Biochemist: The target is the DUF2226 domain-containing protein from Stygiolobus, and the binder is a nanobody. Both are numbered sequentially along the chain shown.
Target: MVELKNDERIFRFVMKFIELREKLGDNLIKVTLEENKNEIVVYVRDKVDFTIDSVKFKSIKEELKEKLTQINGVRKVIFEENKVKVFVDKIYPELFETVSVTVYEIGKEFGEEIEWEIEEIT
Starting nanobody: QVQLVESGGGLVQAGGSLRLSCTASGYTDSIYRMAWYRQAPGKERELVAAISVQGPSYYADSVKGRFTISRDNTKNTVSLQMDSLKPEDTAVYYCNAYEYDKATGETYDFWGQGTQVTVSS
When we speak of an effect on binding, we mean a computed prediction; structures and outcomes alike are calculated, not measured. The first trial puts phenylalanine in place of Tyr32, in CDR1. What happens?

Structural biologist: Predicted affinity decreases, so the starting design remains the baseline. The binder's Tyr32 hydrogen-bonds to the target's Glu97 and also packs against Glu97, Ser100, Val101 and Tyr104, all on one helix. Phe32 keeps only Val101 and Tyr104. The likely cost is the lost hydroxyl, which leaves the charged Glu97 without that polar partner.

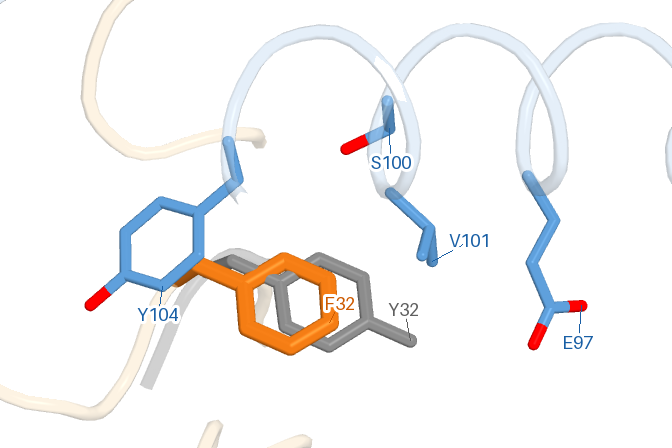
Close-up of phenylalanine in place of Tyr32, with the old side chain in gray, the new one in orange and the target's Glu97, Ser100, Val101 and Tyr104 in blue. Throughout, dashed lines are the polar contacts of just the one model drawn; some don't hold up in repeat predictions, and the text doesn't count them.

Biochemist: The next trial moves to CDR2, with tryptophan in place of Ser57. How does the baseline take it?

Structural biologist: Predicted affinity decreases sharply, and the baseline stays as it was. Ser57 is a small residue that only grazes the target's Phe96. With Trp57, the prediction settles on no trustworthy placement, so there are no new contacts to read. Bulk is the probable problem: a large indole replaces a very small side chain at the edge of the interface.

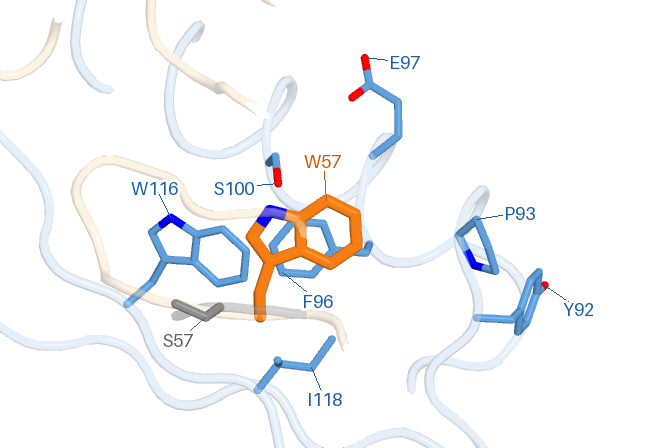
Close-up of tryptophan in place of Ser57, laid onto the earlier design's pose, with the target's Tyr92, Pro93, Phe96, Glu97, Ser100, Trp116 and Ile118.

Biochemist: Back in CDR1, phenylalanine in place of Arg33. What does that swap do?

Structural biologist: It produces a large decrease in predicted affinity and is not carried forward. In the baseline, the binder's Arg33 forms a salt bridge with the target's Glu97. Phenylalanine has no charge to offer, and the modelled complex loses any dependable arrangement. The inference is that an acidic residue on the target's helix needs its positive partner here.

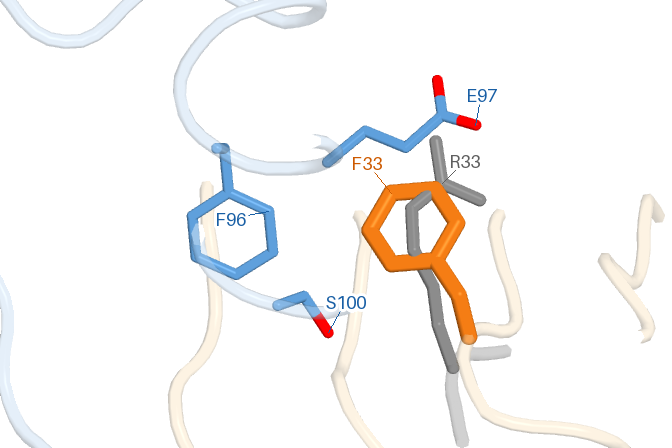
Close-up of phenylalanine in place of Arg33, with the target's Phe96, Glu97 and Ser100.

Biochemist: This trial makes two swaps together: threonine in place of Pro56, in CDR2, and phenylalanine in place of Tyr98, in CDR3. Where does the pair land?

Structural biologist: Predicted affinity falls a long way, and the baseline is unchanged. Pro56 had packed against the target's strand residues Trp116, Glu117 and Ile118, while Tyr98 had packed against Glu97 on the helix. Neither replacement has a reliably predicted position. Threonine is more polar than proline, and phenylalanine lacks tyrosine's hydroxyl, but the trial can't say which swap does the damage.

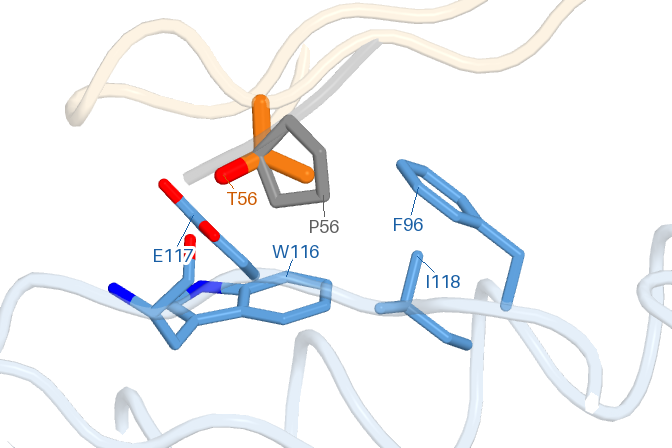
Close-up of threonine in place of Pro56, laid onto the earlier design's pose, with the target's Phe96, Trp116, Glu117 and Ile118.

Biochemist: Another pair: arginine in place of Gln54, in CDR2, and lysine in place of Gly105, in CDR3. What is the result?

Structural biologist: Predicted affinity increases, and this double variant becomes the new baseline. Gln54 had a hydrogen bond to the target's Glu113 and packed on Glu113 and Ile114. Arg54 forms salt bridges with both Glu113 and Glu115, and the backbone hydrogen bond between position 54 and the target's Trp116 survives. Lys105 comes only marginally near the target's Glu105, where the glycine had no steady contact. Positive charge facing acidic residues plausibly helps, though the two swaps share the credit.

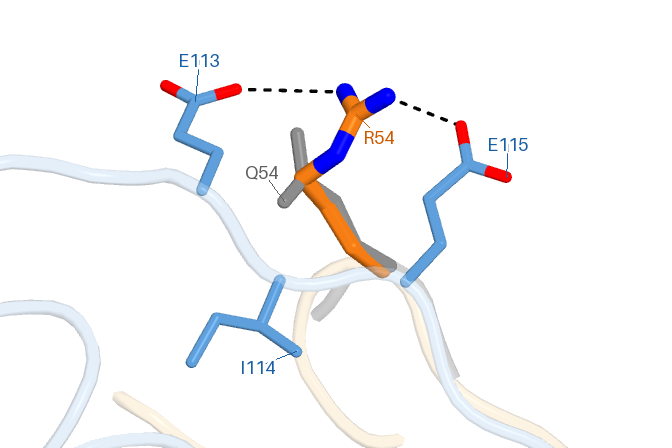
Close-up of arginine in place of Gln54, with the target's Glu113, Ile114 and Glu115.

Biochemist: Now phenylalanine in place of Tyr32 comes round again, this time on the new baseline. Does the background matter?

Structural biologist: It does: predicted affinity increases this time, and Phe32 joins the baseline. The local exchange is the same as before, with the hydrogen bond to the target's Glu97 given up and packing on Val101 and Tyr104 kept. Elsewhere, Arg54 gains packing on Ile114, Pro56 on Phe96 and Tyr98 on Val101. Against that, Asp29 loses a backbone hydrogen bond to Tyr104, Ala50 loses Phe96 and Ser52 loses Trp116. This mixed tally doesn't explain the reversal; it shows only that the value of the swap depends on its surroundings.

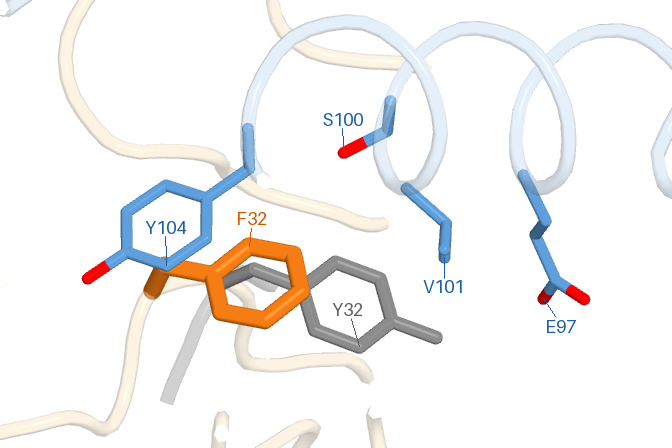
Close-up of phenylalanine in place of Tyr32 on the newer baseline, with the target's Glu97, Ser100, Val101 and Tyr104.

Biochemist: Next is asparagine in place of Gly55, at the CDR2 position beside Arg54. How does it fare?

Structural biologist: Predicted affinity decreases greatly, and Gly55 stays in the baseline. The local view alone would mislead: glycine barely meets the target's Trp116, whereas Asn55 both hydrogen-bonds to it and packs on it. Yet Phe32 loses Val101, Ser52 loses its hydrogen bond to Ser100, and Arg54 loses Ile114. One reading is that adding a side chain here disturbs better contacts nearby, though those losses may not account for the whole drop.

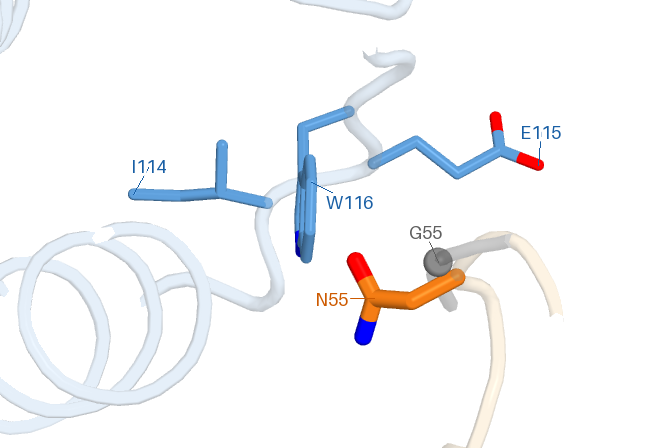
Close-up of asparagine in place of Gly55, with the target's Ile114, Glu115 and Trp116.

Biochemist: The next trial introduces two aspartates, one in place of Arg33 and one in place of Ser52. What follows?

Structural biologist: A large decrease in predicted affinity, so neither is kept. Arg33 had its salt bridge with the target's Glu97; Asp33 hydrogen-bonds to Ser100 instead. Ser52 had been bonded to that same Ser100, and Asp52 turns to Trp116. The whole pose shifts, and Arg54 loses its salt bridges with Glu113 and Glu115. Adding negative charge against an acidic surface is a reasonable explanation, but the two swaps can't be separated.

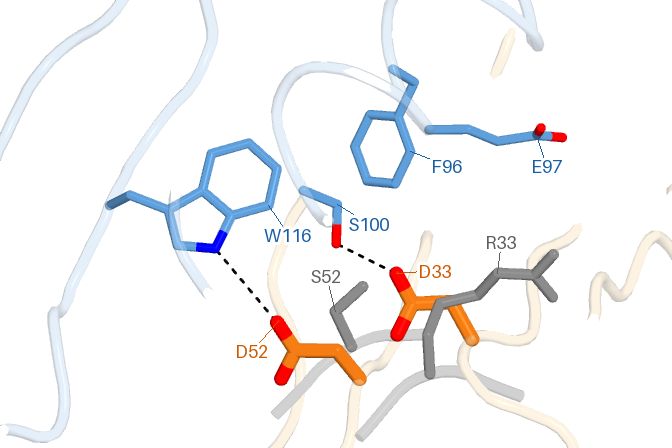
Close-up of aspartate in place of Arg33 and aspartate in place of Ser52, with the target's Phe96, Glu97, Ser100 and Trp116.

Biochemist: Here phenylalanine stands in place of Pro56 and methionine in place of Tyr100, the latter in CDR3. What do the predictions give?

Structural biologist: Predicted affinity drops steeply, leaving the baseline alone. Pro56 now packs on the target's Phe96, Trp116 and Glu117, and Tyr100 lies against Tyr104, Glu105 and Lys108 on the helix. After the double swap, neither new side chain can be placed with confidence. Phenylalanine is bulkier than proline, and methionine lacks tyrosine's aromatic ring; either change could be responsible, or both.

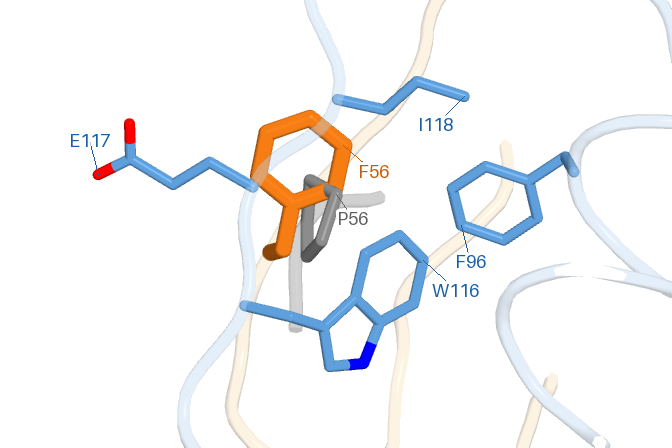
Close-up of phenylalanine in place of Pro56, with the target's Phe96, Trp116, Glu117 and Ile118.

Biochemist: The following pair is leucine in place of Gly55 and arginine in place of Tyr100. Any different?

Structural biologist: No, predicted affinity again decreases by a wide margin, and the baseline holds. Tyr100's packing on the target's Tyr104, Glu105 and Lys108 can no longer be relied on, and Leu55 has no dependable position either. An arginine at 100 would face Lys108, a like charge, as well as the acidic Glu105, so charge alone gives no clear verdict. Asn55 on its own already did badly, which makes Leu55 a suspect, but not a proven one.

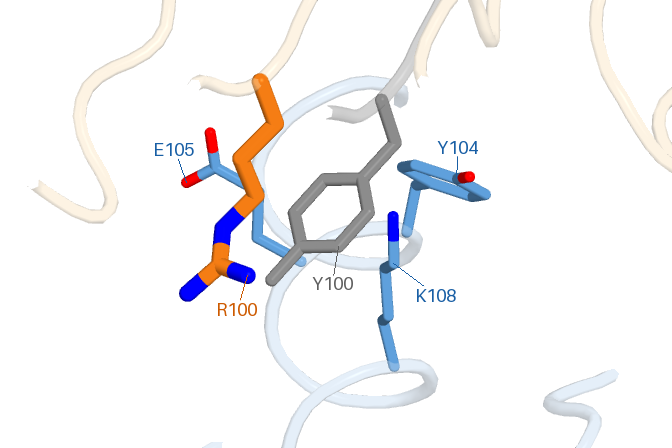
Close-up of arginine in place of Tyr100, with the target's Tyr104, Glu105 and Lys108.

Biochemist: Position 33 returns, with glycine in place of Arg33. What does removing the side chain do?

Structural biologist: Predicted affinity decreases strongly, and Arg33 remains. Glycine can't make the salt bridge with the target's Glu97, and no convincing complex is predicted. Phe33 gave the same result on the earlier baseline. A bulky aromatic and a bare glycine both fail, so the missing positive charge is a better explanation than size.

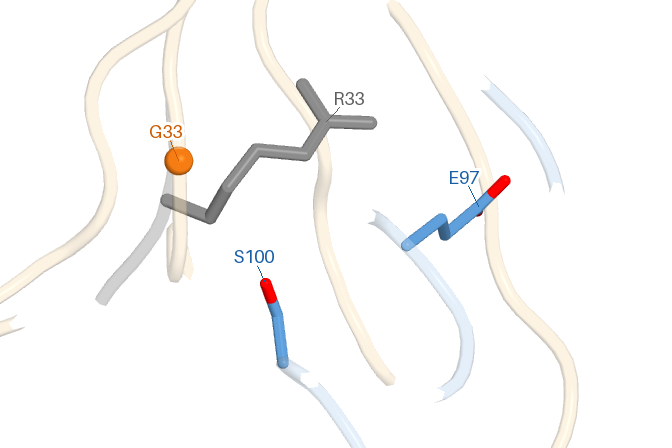
Close-up of glycine in place of Arg33, with the target's Glu97 and Ser100.

Biochemist: Next, proline in place of Ser52, in CDR2. How does that compare with the baseline?

Structural biologist: Predicted affinity increases, and Pro52 enters the new baseline. Ser52 had hydrogen-bonded to the target's Ser100. Pro52 gives that up and packs on Phe96 and Trp116 instead. Arg33 adds packing on Glu97, while Pro56 loses its touch on Phe96. A nonpolar side chain probably suits these two aromatic neighbours better than a small polar one.

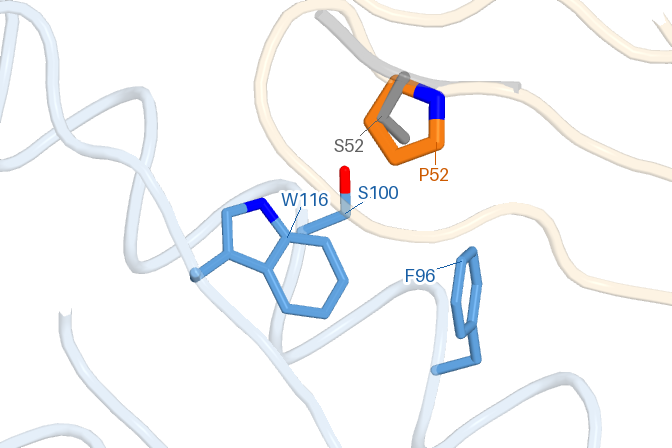
Close-up of proline in place of Ser52, with the target's Phe96, Ser100 and Trp116.

Biochemist: Still in CDR2, leucine in place of Tyr58. Does one hydrophobic residue substitute for the other?

Structural biologist: Not fully: predicted affinity decreases, and Tyr58 is retained. The tyrosine packs on the target's Ile91, Pro93 and Phe96, where a loop runs into the helix. Leu58 reaches only Phe96. The smaller side chain, with no aromatic ring, probably covers too little of this greasy patch.

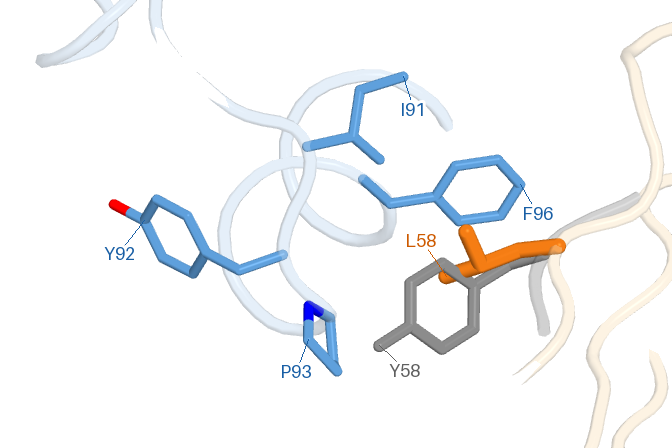
Close-up of leucine in place of Tyr58, with the target's Ile91, Tyr92, Pro93 and Phe96.

Biochemist: In CDR3, lysine in place of Tyr98 would put a positive charge near the target's Glu97. What comes of it?

Structural biologist: Predicted affinity decreases, so Tyr98 stays. The tyrosine packs on both Glu97 and Val101; Lys98 packs on Glu97 alone, with no salt bridge seen. There are gains, including a backbone hydrogen bond from Asp29 to Tyr104, but Arg54 loses Ile114, Tyr100 loses Lys108 and Thr107 loses Val101. The extra charge doesn't seem to repay the lost aromatic packing.

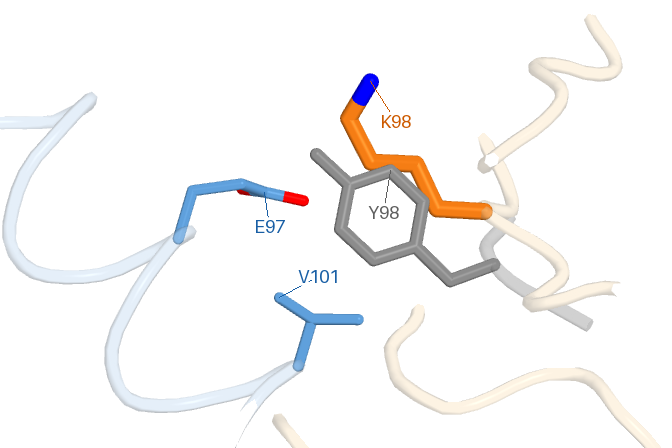
Close-up of lysine in place of Tyr98, with the target's Glu97 and Val101.

Biochemist: A smaller change follows, glycine in place of Ser30, in CDR1. Does it register?

Structural biologist: Predicted affinity is essentially unchanged, and the baseline keeps Ser30. Serine only brushes the target's Tyr104, and glycine does the same. With so little contact on either side of the swap, there is probably little to lose.

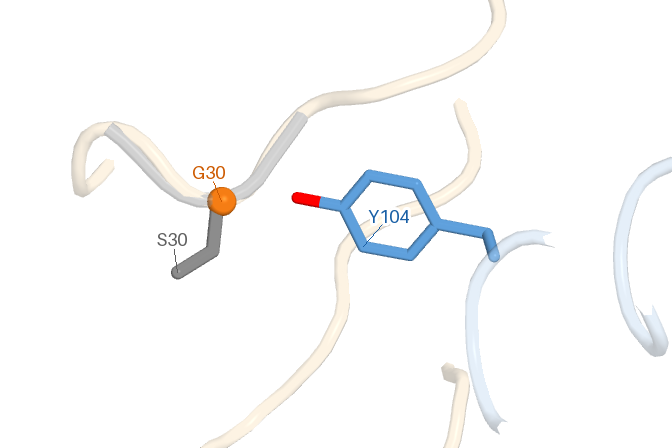
Close-up of glycine in place of Ser30, with the target's Tyr104.

Biochemist: Now leucine in place of Tyr58 is combined with valine in place of Lys102, in CDR3. What does the pair do?

Structural biologist: Predicted affinity decreases heavily, and the baseline is kept. Leu58 again holds the target's Phe96 but loses Ile91 and Pro93. Position 102 has no steady contact with the target before or after. Leu58 alone, on this same baseline, caused a smaller drop, so adding Val102 appears to make matters worse. The contacts don't show why.

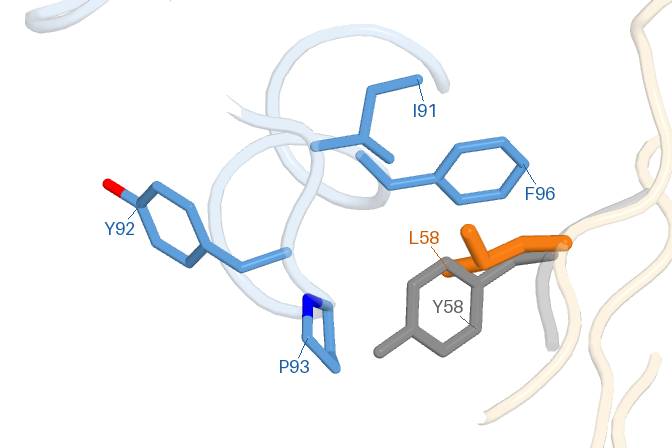
Close-up of leucine in place of Tyr58 in the paired trial, with the target's Ile91, Tyr92, Pro93 and Phe96.

Biochemist: Another CDR3 swap, glutamine in place of Glu99. Does removing that negative charge matter?

Structural biologist: Hardly: predicted affinity stays about level, and Glu99 remains in the baseline. Neither the glutamate nor the glutamine makes a steady contact with the target. The position probably sits too far from the surface for its charge to count for much.

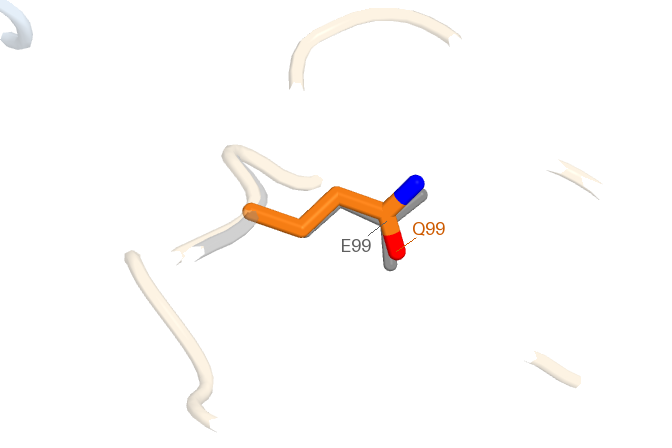
Close-up of glutamine in place of Glu99, with no target residue close enough to be drawn.

Biochemist: And asparagine in place of Tyr98, at the position where lysine was tried?

Structural biologist: Predicted affinity decreases markedly, and Tyr98 is kept. Asn98 merely skims the target's Glu97 and loses Val101. The disturbance spreads: Arg33 loses its salt bridge with Glu97, Thr107 loses both its packing on Val101 and its hydrogen bond to Glu105, and the binder's Asp109 comes close to Glu97, like charge near like. A small polar side chain probably can't replace the tyrosine's broad aromatic surface.

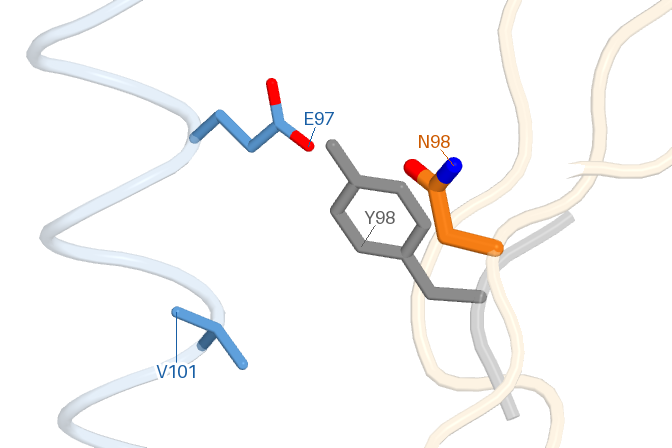
Close-up of asparagine in place of Tyr98, with the target's Glu97 and Val101.

Biochemist: Which design stands as the overall best?

Structural biologist: The one that took in proline in place of Ser52. It also carries Phe32, Arg54 and Lys105, and its predicted affinity is far higher than the starting design's.
Best design: QVQLVESGGGLVQAGGSLRLSCTASGYTDSIFRMAWYRQAPGKERELVAAIPVRGPSYYADSVKGRFTISRDNTKNTVSLQMDSLKPEDTAVYYCNAYEYDKATKETYDFWGQGTQVTVSS

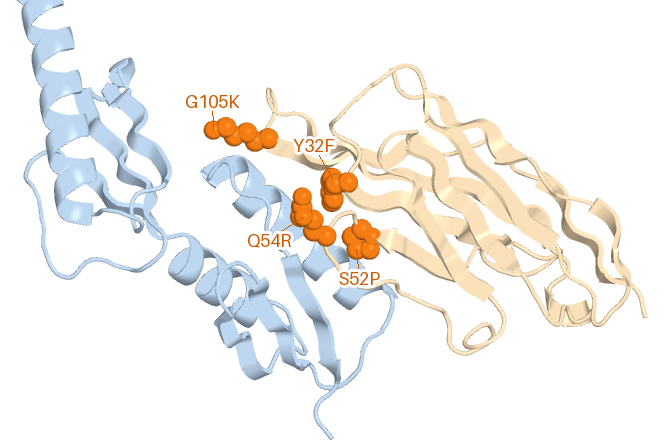
The whole final complex, with the target in pale blue, the binder in pale orange and the side chains that differ from the start shown as orange spheres.

Biochemist: So what does this target want from a binder?

Structural biologist: The predictions favor positive charge where the target is acidic. Arg33 pairs with the target's Glu97, and neither phenylalanine nor glycine can stand in for it. Arg54 faces Glu113 and Glu115, although its gain arrived together with Lys105. Aspartates at 33 and 52 fared badly as a pair, so adding negative charge here looks unwise.

They also favor flat or nonpolar side chains over the target's hydrophobic patches. Tyr58 covers Ile91, Pro93 and Phe96 better than leucine does. Pro52 suits Phe96 and Trp116 better than serine. Tyr98 spans Glu97 and Val101, and neither lysine nor asparagine replaces it. Tyr100 lies along Tyr104, Glu105 and Lys108, and Pro56 rests on Trp116 and Glu117; both seem worth keeping, but their replacements were tried only in pairs.

Position 32 carries a warning about context. Phenylalanine there, against Val101 and Tyr104, lowered predicted affinity on the starting design and raised it once Arg54 and Lys105 were present. A swap that fails on one background may deserve another try on a later one.

As for what to avoid, keep position 55 as glycine and position 57 small: asparagine at 55 and tryptophan at 57 each brought a large predicted loss. Leave Lys102 alone too, even though its role is unexplained. Ser30 and Glu99 tolerate the one change tried at each, so they are freer places to vary, with little predicted gain in view.